# Reading a nanobody interface with HlyU

One glutamate of the transcriptional activator HlyU stands out at this site: it reaches the framework of our starting nanobody, where arginine offers it a salt bridge and tyrosines offer hydrogen bonds. Every structure and binding change here is computed, not measured.

Target sequence: MSFLKRLFGGGSSEAPAAKTTASDPVDYKGFSIQATPFQEGGQYQTCGVIRKEIGGETKEYRFIRADRFTSVDDATDITLRKAKQLVDEQGERLFQ

Starting nanobody: DVQLVESGGGLVQAGGSLRLSCAASGFTSSNDLMYWGRQAPGKGREWVSGIFESNGNTAYASSVKGRFTISRDNAKNTLYLQMNNLKPEDTALYYCAKNVWSSTTLYTYWGQGTQVTVSS

Predicted complex (target, then binder):
Amino acid sequence: MSFLKRLFGGGSSEAPAAKTTASDPVDYKGFSIQATPFQEGGQYQTCGVIRKEIGGETKEYRFIRADRFTSVDDATDITLRKAKQLVDEQGERLFQ
Amino acid sequence: DVQLVESGGGLVQAGGSLRLSCAASGFTSSNDLMYWGRQAPGKGREWVSGIFESNGNTAYASSVKGRFTISRDNAKNTLYLQMNNLKPEDTALYYCAKNVWSSTTLYTYWGQGTQVTVSS
């Protein structure tokens, strides 16, 4: 609780844990997509990650958008939709 | 211990420029989101711009897009915000933050902030 009140604390950088809102991963054309919106300033930022196993290694592509919503469900839906568009447009080139 | 330390704030006339810095230390992960927020006197916090450490993907609030540029020096673990064409409404305490995912838990760390005052 005390860490949530340290928005502009002087000298201490121990930050509070924020509630997670990450979606369950969704399979899309062999990619795993997941929304990871986060709350800042009373709104949820559109934010997510696209993953795929390539050559025994898990590759990641993280993205953030300017879109913000008061509803975590809306931020999640938009994030997943944009992730599918990225996969459709770029495929594995996302990891280059 | 992890630490975020902002610098580069100050008094500037409208139309001027400033470059903010945020030195990050003690963090063990390198694939996280870093971002700038700001808080004007008597107002709530406003997200300004963010950048992913891993791939350099960015986003900007509409109020600053085209005027502000976020960047990062990976070798120095330092986040920057170049602010051009500053306006009086940009006056605020600017703070940097880092979102760190551990499993399914998000941890957000904030610096103390640096004051930017834009005179008309």

Numbering is sequential along each chain. That glutamate is target E40. Nearby, binder CDR1 and CDR2 cover target F38 and I64, while CDR3 meets the stretch around target A17. Each trial makes its replacements in the current lead, initially the starting nanobody.

## Trial 1: Y109K

Problem: What does Y109K do to the interaction with the target?

Solution: Nothing notable is predicted, and the current lead stays. In CDR3, tyrosine rests against target A15; lysine meets target F8 in a shifted pose. This ring appears dispensable.

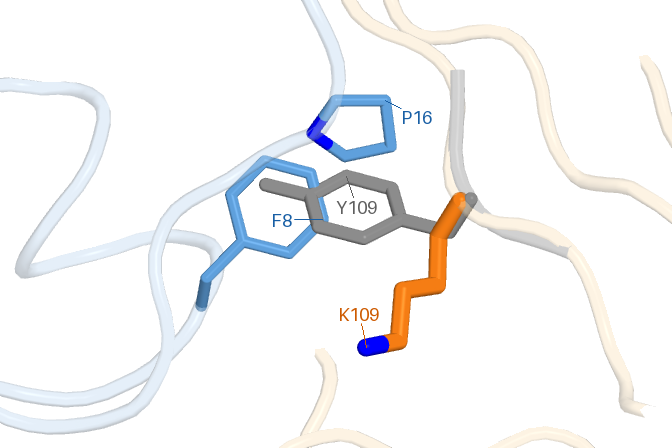
Y109K near target F8 and P16, with the old binder laid onto the new pose (old side chain gray, new orange, target residues blue). The close-ups each come from a single predicted structure, whose polar contacts are dashed; the text counts only contacts that most of the models share.

## Trial 2: N99R+L106N

Problem: Does N99R+L106N leave binding intact?

Solution: No, it greatly impairs predicted binding. Both original CDR3 residues only graze the target. Both replacements hydrogen-bond to target T20, but the pose moves and binder W47 loses its packing against target E40. New hydrogen bonds may not repay that rearrangement.

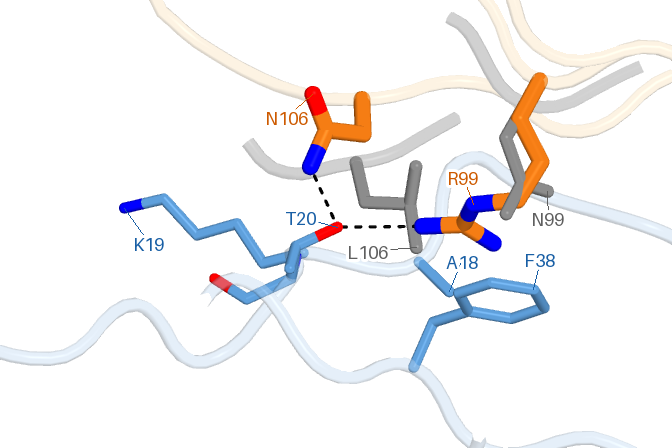
N99R+L106N beside target A18, K19, T20 and F38.

## Trial 3: G50M+F52D

Problem: Suppose G50M+F52D is introduced. What happens to binding?

Solution: It probably weakens sharply, and no reliable pose emerges. In CDR2, G50 skims target I64, while F52 lies against target C47, R62, F63 and I64. Burying aspartate there is plausibly costly, though methionine may contribute.

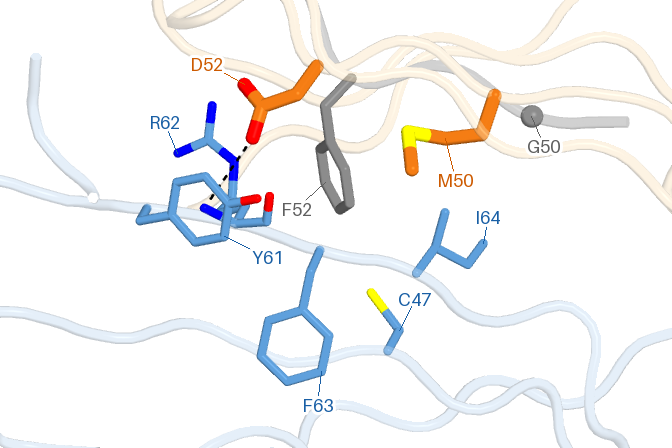
G50M+F52D with target C47, R62, F63 and I64.

## Trial 4: L33I+Y107F

Problem: What does L33I+Y107F do to the interaction?

Solution: It loosens the modelled interaction severely, leaving the pose uncertain. Binder L33 in CDR1 fits against target F38 and I64, and Y107 in CDR3 against target A17. Either the altered branching or the missing hydroxyl could matter.

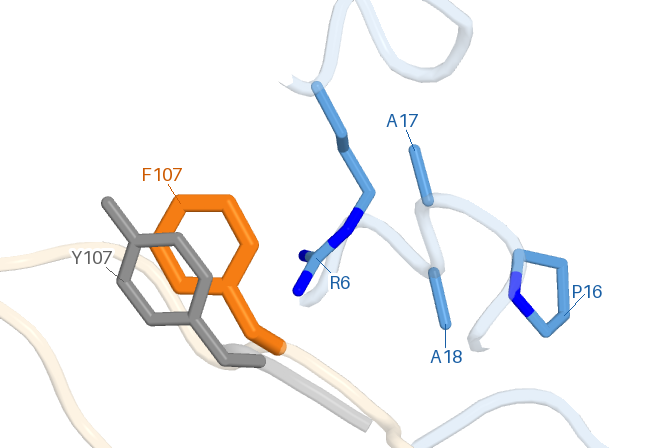
Y107F near target P16, A17 and A18.

## Trial 5: A59E

Problem: Does binding survive A59E intact?

Solution: No, predicted binding declines. Alanine in CDR2 sits against target I64 and R65; glutamate keeps these and adds target A66 as the pose shifts. Despite the neighbouring arginine, a small side chain may fit better.

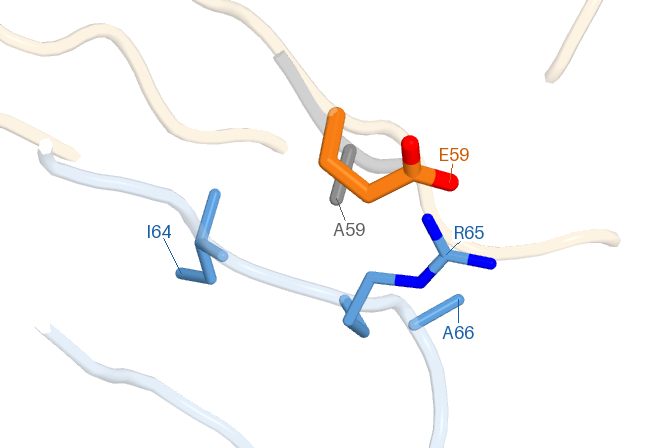
A59E beside target I64, R65 and A66.

## Trial 6: L106W+T108I

Problem: Suppose we introduce L106W+T108I. How does binding respond?

Solution: It likely weakens. Both original CDR3 residues touch the target lightly. Tryptophan packs against target T36, F38 and C47, while isoleucine stays peripheral. Binder W47 again loses its packing against target E40, possibly offsetting the gains.

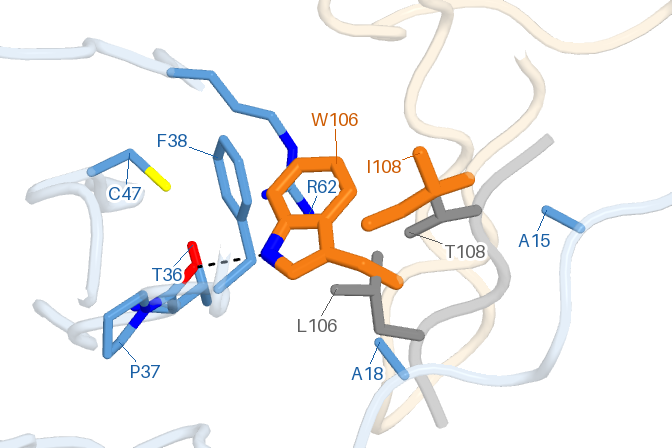
L106W+T108I with target A18, T36, F38 and C47.

## Trial 7: G50R+Y107F

Problem: What does G50R+Y107F do to the interaction?

Solution: The predicted interaction is far looser, with no dependable pose. Arginine may crowd target I64, which glycine just brushes, but Y107F also alters the ring lying on target A17.

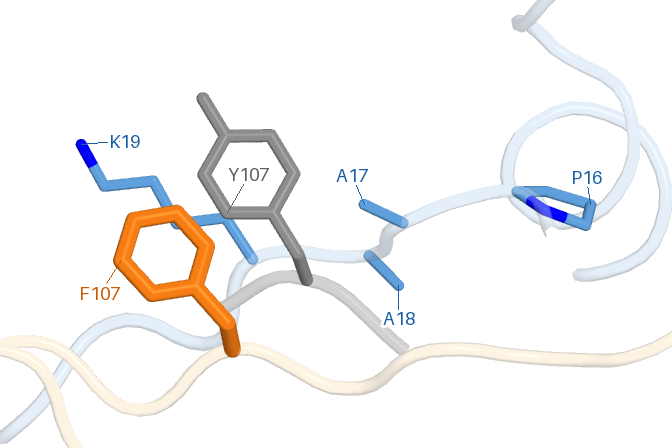
Y107F alongside target P16, A17, A18 and K19.

## Trial 8: N57L+T108I

Problem: Does N57L+T108I leave binding intact?

Solution: No, computed binding suffers badly and the pose is unresolved. Binder N57 in CDR2 hydrogen-bonds to target Y61 and the backbone of target R62. Leucine's side chain cannot, a plausible cause, although replacing the peripheral T108 may also hurt.

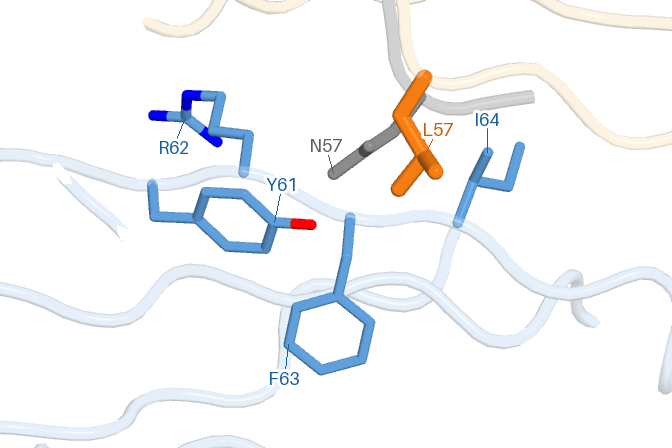
N57L near target Y61, R62, F63 and I64.

## Trial 9: L106E+Y109F

Problem: Suppose the binder carries L106E+Y109F. What happens?

Solution: Binding probably becomes much weaker, with no trustworthy placement. Binder L106 brushes target A18, T20 and F38, and Y109 rests on target A15. A charge may suit those largely nonpolar surroundings poorly, but neither replacement is isolated.

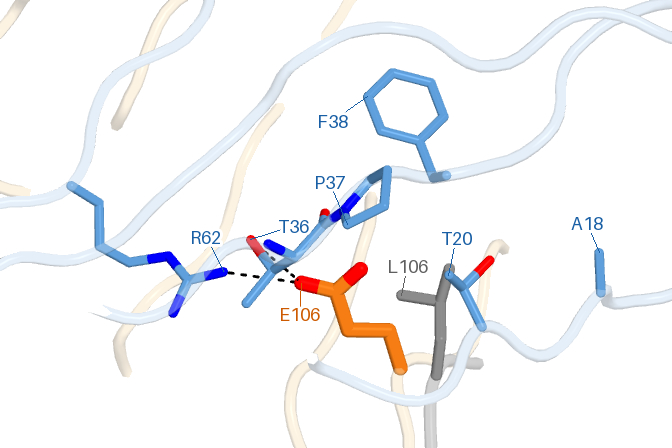
L106E among target A18, T20, T36 and F38.

## Trial 10: N99D+T104S

Problem: How does N99D+T104S affect the interaction?

Solution: It is predicted to loosen it drastically. In CDR3, N99 only grazes target F38, and T104 target T20. With no credible new pose, these faint contacts do not explain the loss.

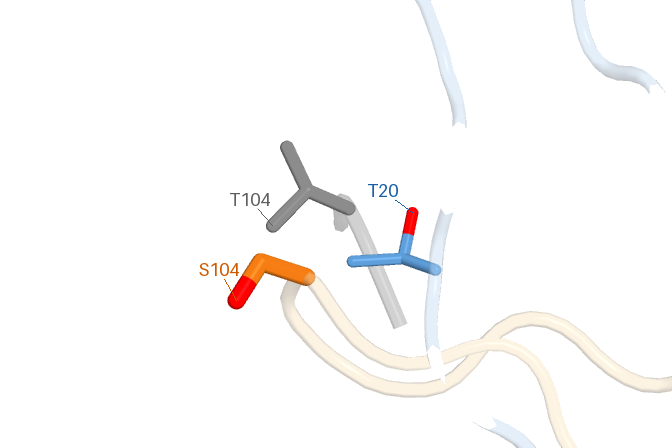
T104S near target T20, with the variant laid onto the earlier design's pose.

## Trial 11: F52L+A59F

Problem: Is binding intact after F52L+A59F?

Solution: No, modelled binding falls steeply and the pose is in doubt. Both original residues contact target I64. Leucine may cover that strand less well than F52, while phenylalanine may overfill the space A59 occupies.

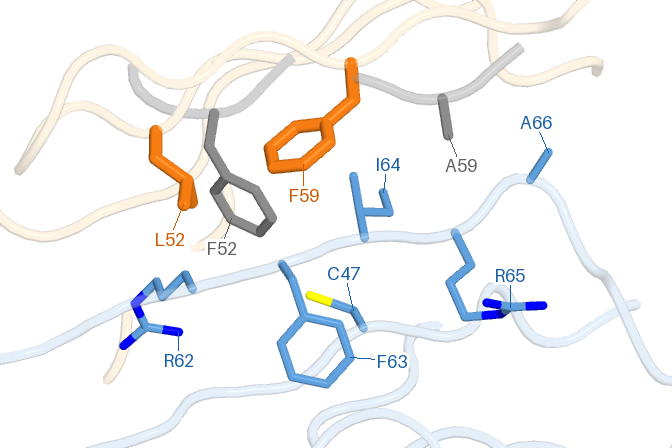
F52L+A59F with target C47, F63, I64 and R65.

## Trial 12: T58S

Problem: Suppose T58S is introduced. What happens to binding?

Solution: It likely improves, and this variant becomes the current lead. At this CDR2 position, threonine and serine both merely skim target I64, and binder W47 stops packing against that residue. The contacts do not explain why removing a methyl group helps.

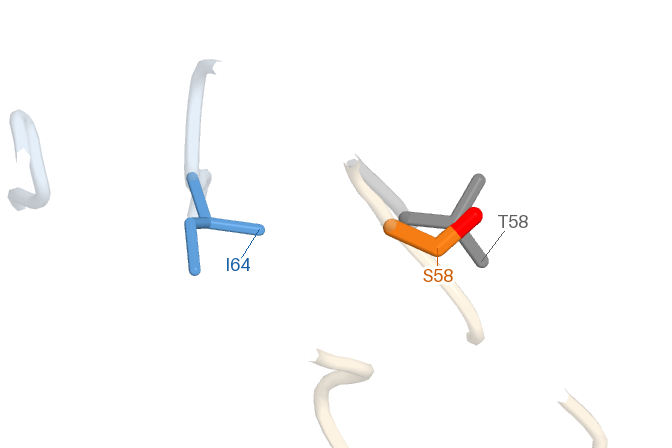
T58S beside target I64.

## Trial 13: T108W

Problem: What does T108W do to the interaction?

Solution: It greatly loosens the predicted interaction. Threonine lightly touches target P16 and A17, whereas tryptophan presses against target A17 and F38. Its bulk may disturb how CDR3 lies, though the contacts show no clear cause.

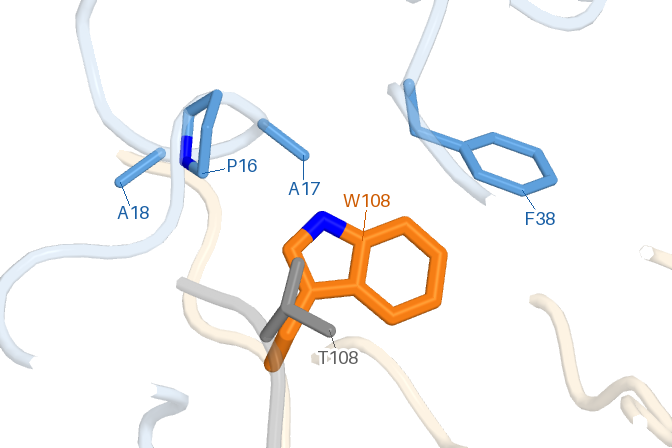
T108W near target P16, A17, A18 and F38.

## Trial 14: G50W+T104E

Problem: Does G50W+T104E leave binding intact?

Solution: No, expected binding is far poorer, without a convincing pose. Binder G50 brushes target I64, and T104 target T20 and A22. Every larger residue tried at position 50 accompanies a large loss, suggesting little room, but none is tested alone.

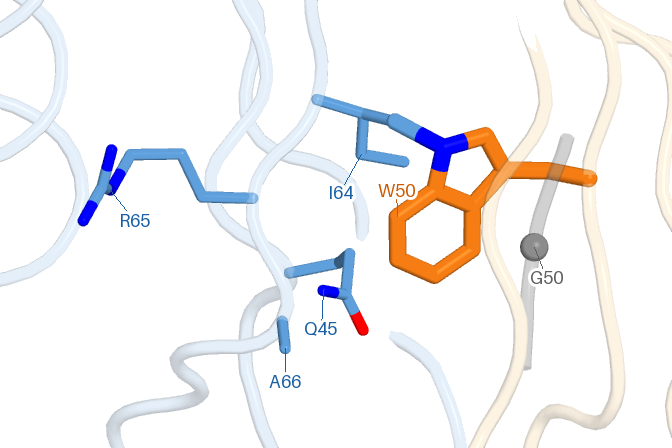
G50W with target Q45, I64, R65 and A66.

## Trial 15: L33M+A59Q

Problem: Suppose we introduce L33M+A59Q. How does binding respond?

Solution: It probably weakens. Methionine retains leucine's contacts with target F38 and I64, and glutamine retains alanine's with target I64, R65 and A66. Binder F52, however, loses target C47, hinting that longer neighbours disturb its fit.

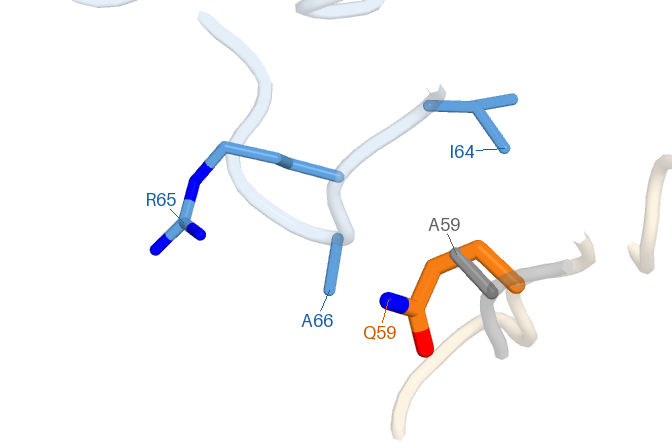
A59Q beside target I64, R65 and A66.

## Trial 16: L106V+Y109W

Problem: What does L106V+Y109W do to the interaction?

Solution: It tightens the predicted interaction, and both replacements are kept. Leucine lies against target F38; valine instead meets target K19, adding a hydrogen bond between backbones. Tyrosine has no stable contact by now, while tryptophan rests on target P16. Binder N99 and W101 also settle against target F38. Valine favors extended strands and aromatic rings stack well on proline, so either could contribute.

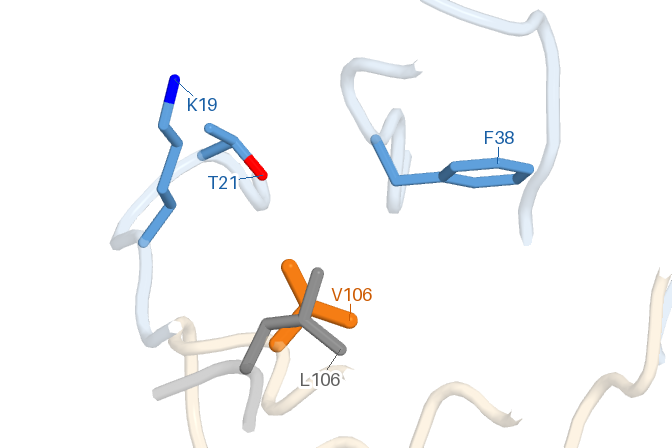
L106V near target K19, T21 and F38.

## What HlyU wants from a binder

The best design carries T58S+L106V+Y109W and is predicted to bind far better than the start, with a confidently modelled interface.

Final sequence: DVQLVESGGGLVQAGGSLRLSCAASGFTSSNDLMYWGRQAPGKGREWVSGIFESNGNSAYASSVKGRFTISRDNAKNTLYLQMNNLKPEDTALYYCAKNVWSSTTVYTWWGQGTQVTVSS

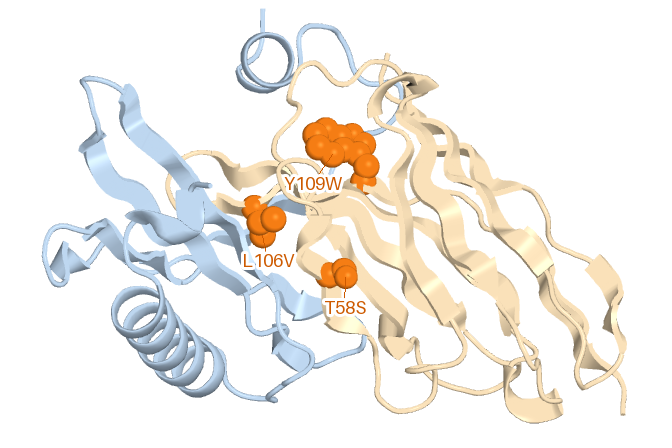
The final complex, with the target pale blue, the binder pale orange and side chains that differ from the start as orange spheres.

The predictions favor a binder that surrounds target E40 with a positive charge and hydrogen-bond donors, here framework R45, Y35, Y95 and W110 counting the neighbouring CDR1 tyrosine among them, though no trial varies these. Hydrophobic binder L33, F52 and W101 cover the patch formed by target F38, C47 and I64, while the amides of binder N55 and N57 suit the backbone of target R62. CDR3 pairs its backbone with target A17, K19, T21 and A22, and does best with valine at 106 together with tryptophan at 109.

They also favor small residues at binder positions 50, 58 and 59, and disfavor bulk at 108. Every variant introducing a negative charge fares worse, though only A59E does so in isolation. Extra contacts alone are a poor guide, since several variants gain them and still lose predicted binding.